Target, the lysozyme inhibitor LprI-like N-terminal domain-containing protein: MHHQPWIFGLAVTLLLGVGGGSSAARAAPLDCSHIELSEQVDRCAQQDKERADNALNQSYQALLERVHNLYPRSLLQEQEYLGKLKNAQRAWIKYRDSTCVLEAFEVAPGKPAHVTLINRCVTRLSNERSRYLEQLLPQ

Starting nanobody (both chains are numbered sequentially): DVQLVESGGGLVQPGGSLRLSCAASESIVSTSSMAWYRQGPGEQRELVAVIYRSGSTLYADSVKGRFTISRDNAKNMVYLLMSNLRPEDTAVYYCNRYQADPWGQGTQVTVSS

A model of the two together, with the target as the first chain:
């Protein structure tokens, strides 16, 4: 049984700020084109990662449809292409995730900056992958 | 994380019908091509049906004319209506995004001869 007076967190009464010393946290609208607060850097990195993940899915799904349209008379050719594509995507996901863990090495896990480094790396690599997938096969 | 829960399997007589359901987390059904697969005893998992984002469908030859894949984007659900079932349709049926990982638990369909 371990102690931990601060691990479970103290019950903190949130006081609404009044006056010039307002340090009470208020939920600011997230506007990533105009960052005013340091915690918005981390929230915006998360949002960018979510956008890049969505874009990657869209590129992959569009490619599945292009393959289907290109080989309408040959299910075998479609399945062969898609098998290779699936294997390539699995390998790329392992590459991306391992690379992003490596890039965040210098910041301790559990720090917000560690997660932000991961999210920025994932965003960059996923957007590059999306562009690559979009270039496969004619549209 | 994407989660997929298959249901609607059971024991059915040859010639019978079942409707399988797939509940997916979040809105992946509207943004992805979706598929049903099956794995019979001692067999490899095989594709059964695909529904593309366009609404186009693809069926394995063994199920054409007997099975119908559909989806409800508003409910984030995918369905497989199976008709005229045969003993060789006995398998665990899986729903997933087409050409993606990971896999759910599946739902058992048993067609007793």

All structures and binding effects here are model predictions, and experiments might show otherwise.

## Candidate 1

In the starting nanobody, the initial template, CDR3's Tyr98 packs against target Leu64 and Leu82 and hydrogen-bonds to Glu78 and Gln79. Nearby Asp101 forms salt bridges with target Lys86 and Arg90. What follows from mutating tyrosine 98 to phenylalanine and aspartate 101 to glycine?

Prediction: Binding is expected to diminish sharply, and no reliable pose emerges. Losing the hydroxyl, the negative charge or both could be responsible.

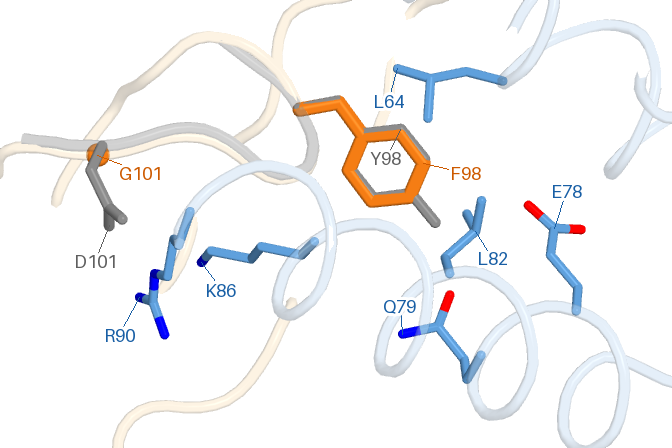
Tyrosine 98 to phenylalanine and aspartate 101 to glycine near target Glu78, Gln79, Lys86 and Arg90, with old side chains gray, new ones orange and target residues blue. In every panel, a dashed line is a polar contact in that particular model; some don't hold up in repeat predictions, and the text doesn't count them.

## Candidate 2

CDR1's Ser33 hydrogen-bonds to target Gln61, while CDR2's Tyr52 rests against target Glu65 and His68 and hydrogen-bonds to His68 and Glu78. How does the nanobody fare with serine 33 to glutamate and tyrosine 52 to tryptophan?

Prediction: The pair is predicted to diminish binding greatly, leaving the pose uncertain. Either larger side chain might crowd the interface.

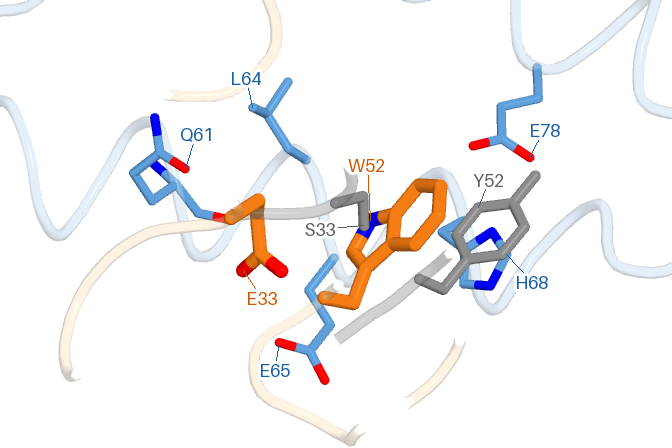
Serine 33 to glutamate and tyrosine 52 to tryptophan, with target Gln61, Glu65, His68 and Glu78.

## Candidate 3

Thr31 in CDR1 makes a backbone hydrogen bond with target Asn57, and Ala100 in CDR3 grazes target Lys86. What do threonine 31 to glutamine and alanine 100 to aspartate do?

Prediction: Modelled binding stays about the same, so neither is kept. In a shifted pose, the binder's Gln31 only brushes the target and Asp100 meets target Trp6. Gains and losses may cancel.

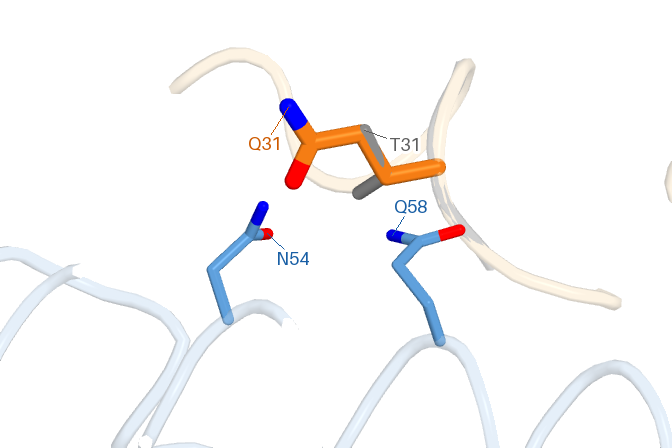
Threonine 31 to glutamine, with target Asn54 and Gln58.

## Candidate 4

The binder's Tyr52 offers both a ring and a hydroxyl to the target around His68. What happens with tyrosine 52 to glutamine alone?

Prediction: Computed binding diminishes steeply, with no dependable pose. Glutamine can hydrogen-bond, but probably cannot replace the ring's broad packing surface.

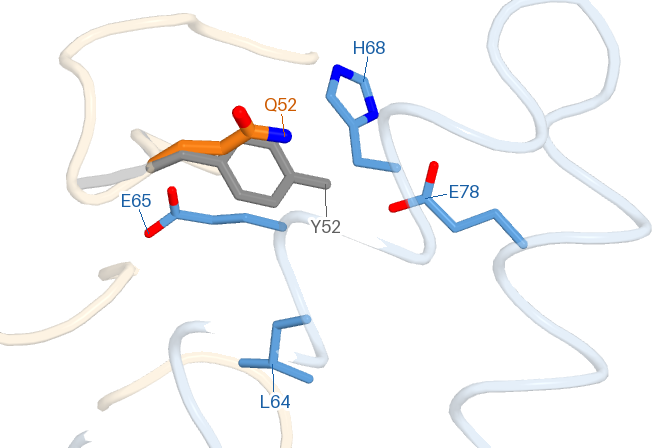
Tyrosine 52 to glutamine, with target Leu64, Glu65, His68 and Glu78.

## Candidate 5

The binder's Ser33 engages target Gln61 through both backbone and side chain. What is the effect of serine 33 to tyrosine?

Prediction: This mutation is predicted to diminish binding severely, and the model cannot settle on a pose. A backbone so close to the target's helix likely leaves little room for a ring.

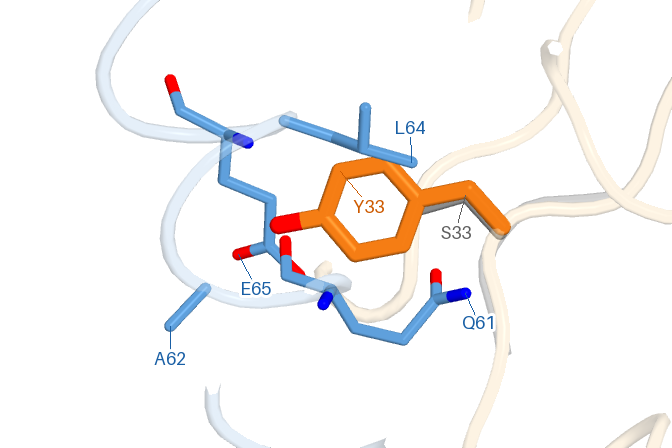
Serine 33 to tyrosine, with target Gln61, Ala62, Leu64 and Glu65.

## Candidate 6

The binder's Tyr98 touches target Leu64 and Leu82 as well as polar Glu78 and Gln79. How does tyrosine 98 to arginine compare?

Prediction: Expected binding is much diminished, and placement is unreliable. Arginine could in principle pair with Glu78, but its flexible, charged side chain may suit the leucines poorly.

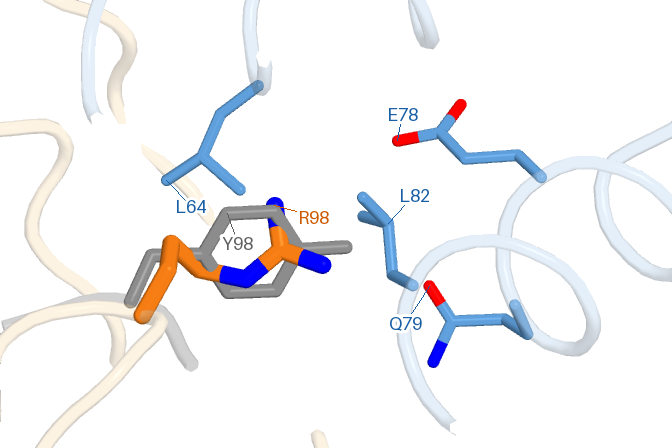
Tyrosine 98 to arginine, with target Leu64, Glu78, Gln79 and Leu82.

## Candidate 7

In CDR2, Tyr52 bonds to target His68 and Glu78, and Leu58 leans on target Leu75. What comes of tyrosine 52 to leucine with leucine 58 to arginine?

Prediction: Together they are predicted to diminish binding. The binder's Leu52 still packs against target Glu65 and His68 but makes no hydrogen bonds. Its Arg58 bonds to target His68 and the Tyr71 backbone and forms a salt bridge with Glu78. These additions apparently fail to offset replacing the tyrosine, though the mutations cannot be judged separately.

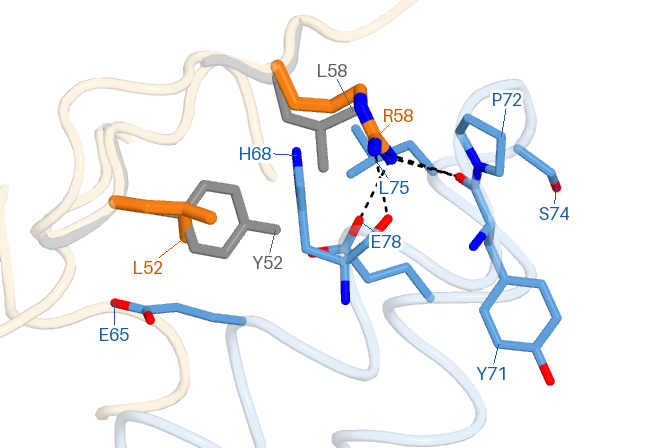
Tyrosine 52 to leucine and leucine 58 to arginine, with target Glu65, His68, Tyr71, Leu75 and Glu78.

## Candidate 8

Ser54 in CDR2 hardly reaches target Glu65, while Asp101 in CDR3 pairs with target Lys86 and Arg90. What results from serine 54 to leucine plus aspartate 101 to glycine?

Prediction: Binding diminishes markedly in the model, without a trustworthy pose. Gly101 also appears in candidate 1, which suggests that acidity matters here, but it is never tested alone.

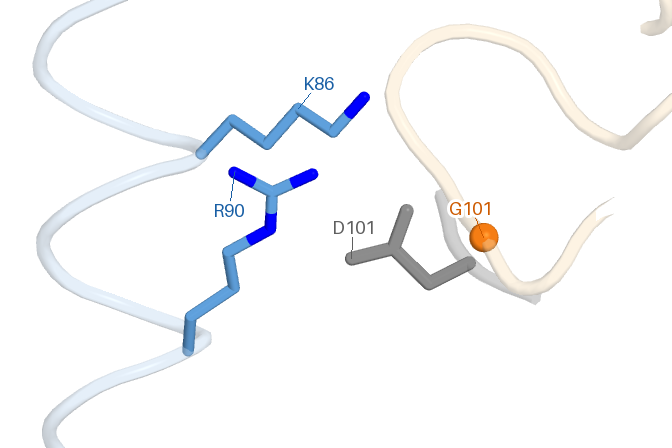
Aspartate 101 to glycine, with target Lys86 and Arg90.

## Candidate 9

CDR1's Ser32 lies against target Gln61, and CDR2's Ser54 skims target Glu65. Where do serine 32 to isoleucine and serine 54 to asparagine lead?

Prediction: They are expected to diminish binding. The binder's Ile32 keeps the Gln61 contact, and its Asn54 gains a backbone hydrogen bond with Glu65. Elsewhere, hydrogen bonds from binder Tyr52 to target His68 and from binder Gln99 to target Tyr60 disappear. The contacts do not clearly explain the decline.

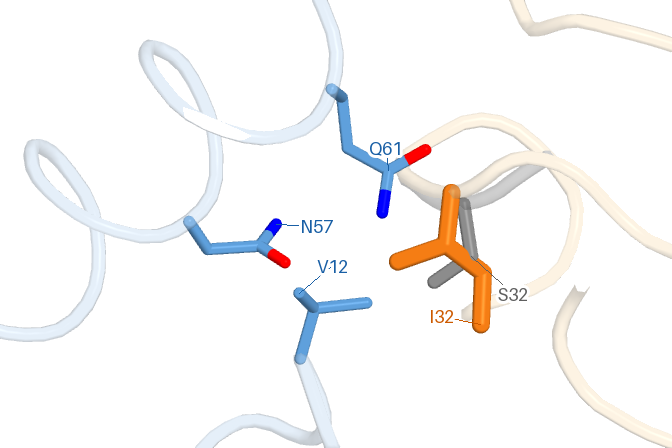
Serine 32 to isoleucine, with target Val12, Asn57 and Gln61.

## Candidate 10

The template's Tyr52 contacts target Glu65, His68 and Glu78, and its Leu58 contacts target Leu75. What about tyrosine 52 to leucine with leucine 58 to threonine?

Prediction: Diminished binding is predicted, and the pose is doubtful. Both Leu52 candidates trail the template despite different residues at 58, pointing tentatively to the missing tyrosine.

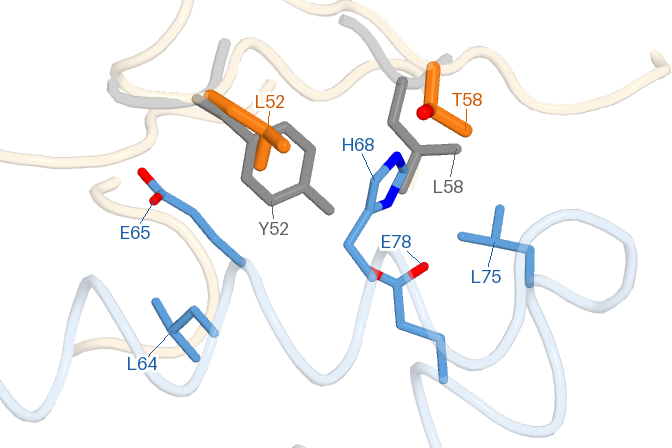
Tyrosine 52 to leucine and leucine 58 to threonine, with target Glu65, His68, Leu75 and Glu78.

## Candidate 11

The binder's Ser32 touches target Gln61, while Ser56 in CDR2 has no consistent partner. What changes with serine 32 to tyrosine and serine 56 to asparagine?

Prediction: The pair is predicted to boost binding and becomes the template. Tyr32 spreads over target Asn57 and Gln61, and Asn56 hydrogen-bonds to target Glu65. As the pose shifts, binder Ser54 also bonds to Glu65, while binder Arg53 loses its salt bridge there. Broader packing and new donors for the carboxylate may both help.

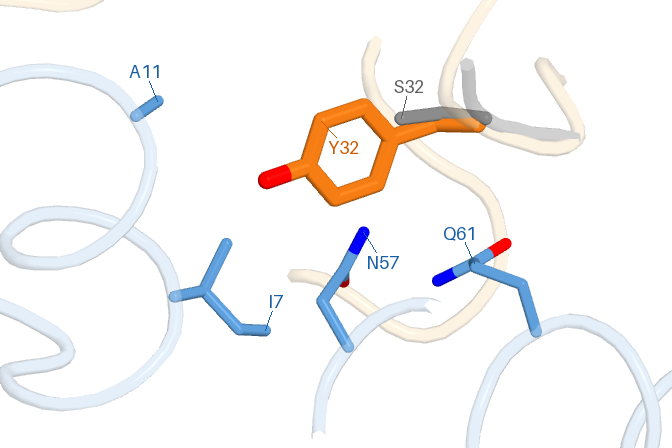
Serine 32 to tyrosine, with target Ile7, Ala11, Asn57 and Gln61.

## Candidate 12

The template's Ala100 makes only glancing contact with target Ile7 and Lys86. What does alanine 100 to glutamate do?

Prediction: It boosts computed binding and joins the template. Glu100 forms a salt bridge with target Arg90, although the pose moves and binder Asp101 lets go of target Lys86. Glutamate's extra length may provide a reach that aspartate lacks in candidate 3, though the template and accompanying mutation differ there.

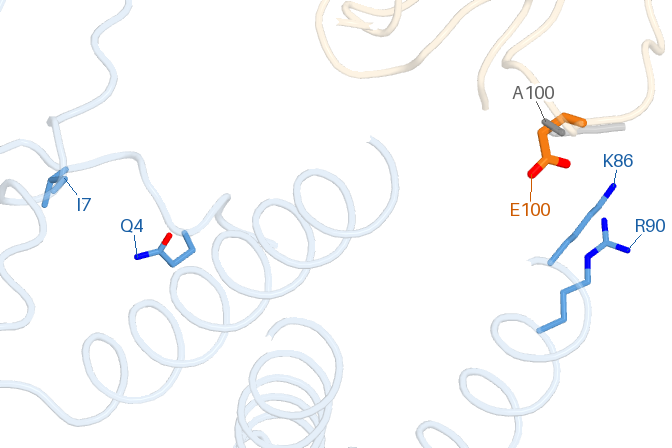
Alanine 100 to glutamate, with target Gln4, Ile7, Lys86 and Arg90.

## Candidate 13

The binder's Ser33 bonds to target Gln61, and its Tyr98 now bonds to target Glu78 and packs against Leu82. What is the result of serine 33 to asparagine and tyrosine 98 to asparagine?

Prediction: A large drop in binding is predicted, with no convincing pose. Polarity alone seems insufficient: asparagine may be too big at 33, too short at 98, or both.

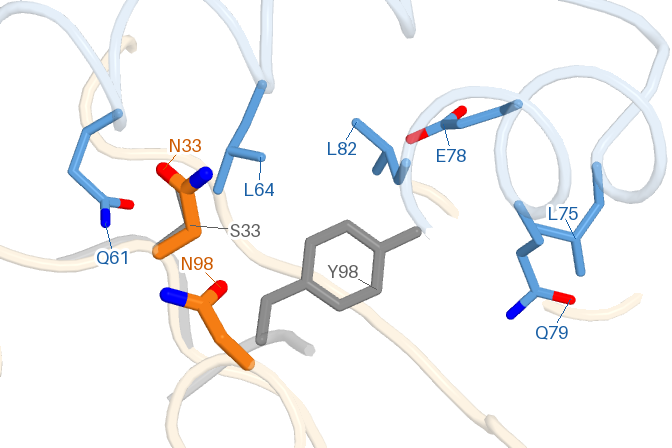
Serine 33 to asparagine and tyrosine 98 to asparagine, with target Gln61, Glu78, Gln79 and Leu82.

## Candidate 14

The template's Ser54 and Tyr98 hydrogen-bond to target Glu65 and Glu78, respectively. How do serine 54 to proline and tyrosine 98 to leucine affect binding?

Prediction: They diminish modelled binding substantially. In an altered pose, Pro54 rests on target Glu65 and Leu98 on target Leu64 and Leu82. Both hydrogen bonds vanish, as does one from binder Ser33 to target Gln61. Nonpolar packing probably cannot make up for them.

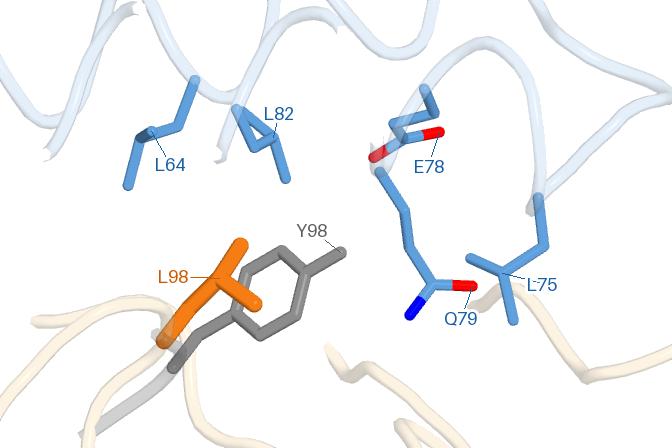
Tyrosine 98 to leucine, with target Leu64, Leu75, Glu78, Gln79 and Leu82.

## Candidate 15

CDR2's Arg53 lies against target Gln61, and CDR3's Arg97 has no lasting target contact. What follows from arginine 53 to leucine and arginine 97 to isoleucine?

Prediction: A boost in binding is expected, and both are kept. Leu53 retains the Gln61 contact, while Ile97 still has no steady partner. The pose shifts so that binder Glu100 hydrogen-bonds to target Trp6 and framework Trp103 meets target His3, while binder Tyr52 loses its bond to target Glu78. The benefit may be indirect, and neither mutation can be credited alone.

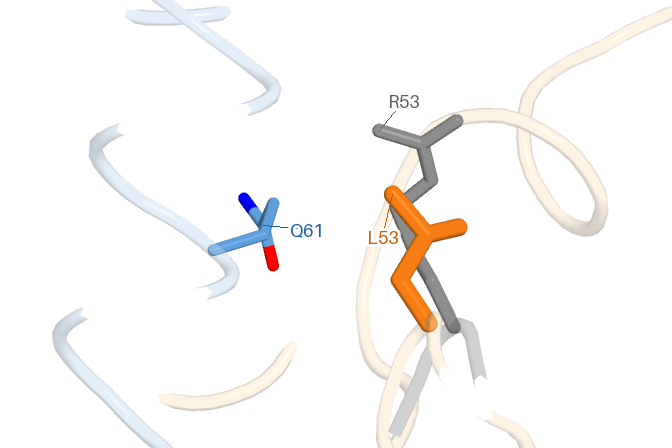
Arginine 53 to leucine, with target Gln61.

## What the predictions favor

Candidate 15 is the best overall, predicted to bind far better than the start through a confidently modelled interface. It carries Tyr32, Leu53, Asn56, Ile97 and Glu100.

Final sequence: DVQLVESGGGLVQPGGSLRLSCAASESIVSTYSMAWYRQGPGEQRELVAVIYLSGNTLYADSVKGRFTISRDNAKNMVYLLMSNLRPEDTAVYYCNIYQEDPWGQGTQVTVSS

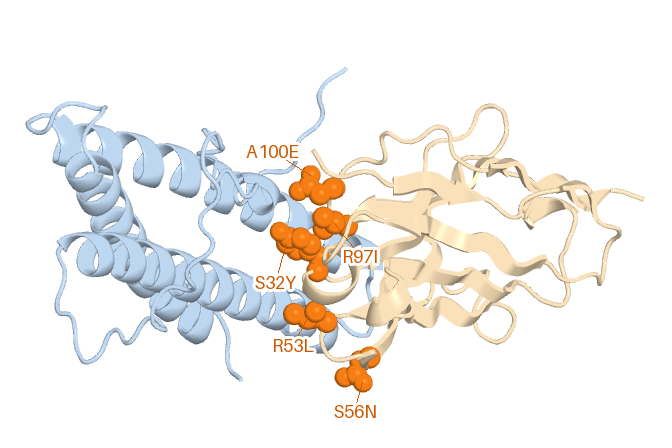
The final complex, with the target pale blue, the binder pale orange and side chains that differ from the start as orange spheres.

Along the target's helix from Asn57 to His68, the predictions favor a small serine at binder position 33, bonded to Gln61, and tyrosine at 52, covering Leu64, Glu65 and His68. Neutral hydrogen-bond donors at 54 and 56 suit target Glu65. Binder Tyr32 packs against target Phe8 and Asn57, and Leu53 against Gln61, though each arrives with a second mutation.

In CDR3, they favor tyrosine at 98, combining packing on target Leu82 with a hydrogen bond to Glu78 or Gln79. Binder Gln99 adds bonds to target Gln79 and Lys86. A long acidic side chain at 100, reaching target Arg90, is the only gain isolated by a single mutation.

The predictions argue against enlarging binder Ser33 or replacing Tyr52 or Tyr98. More tentatively, they discourage nonpolar residues at 54 and glycine at 101, although Asp101 has no steady contact in the final complex.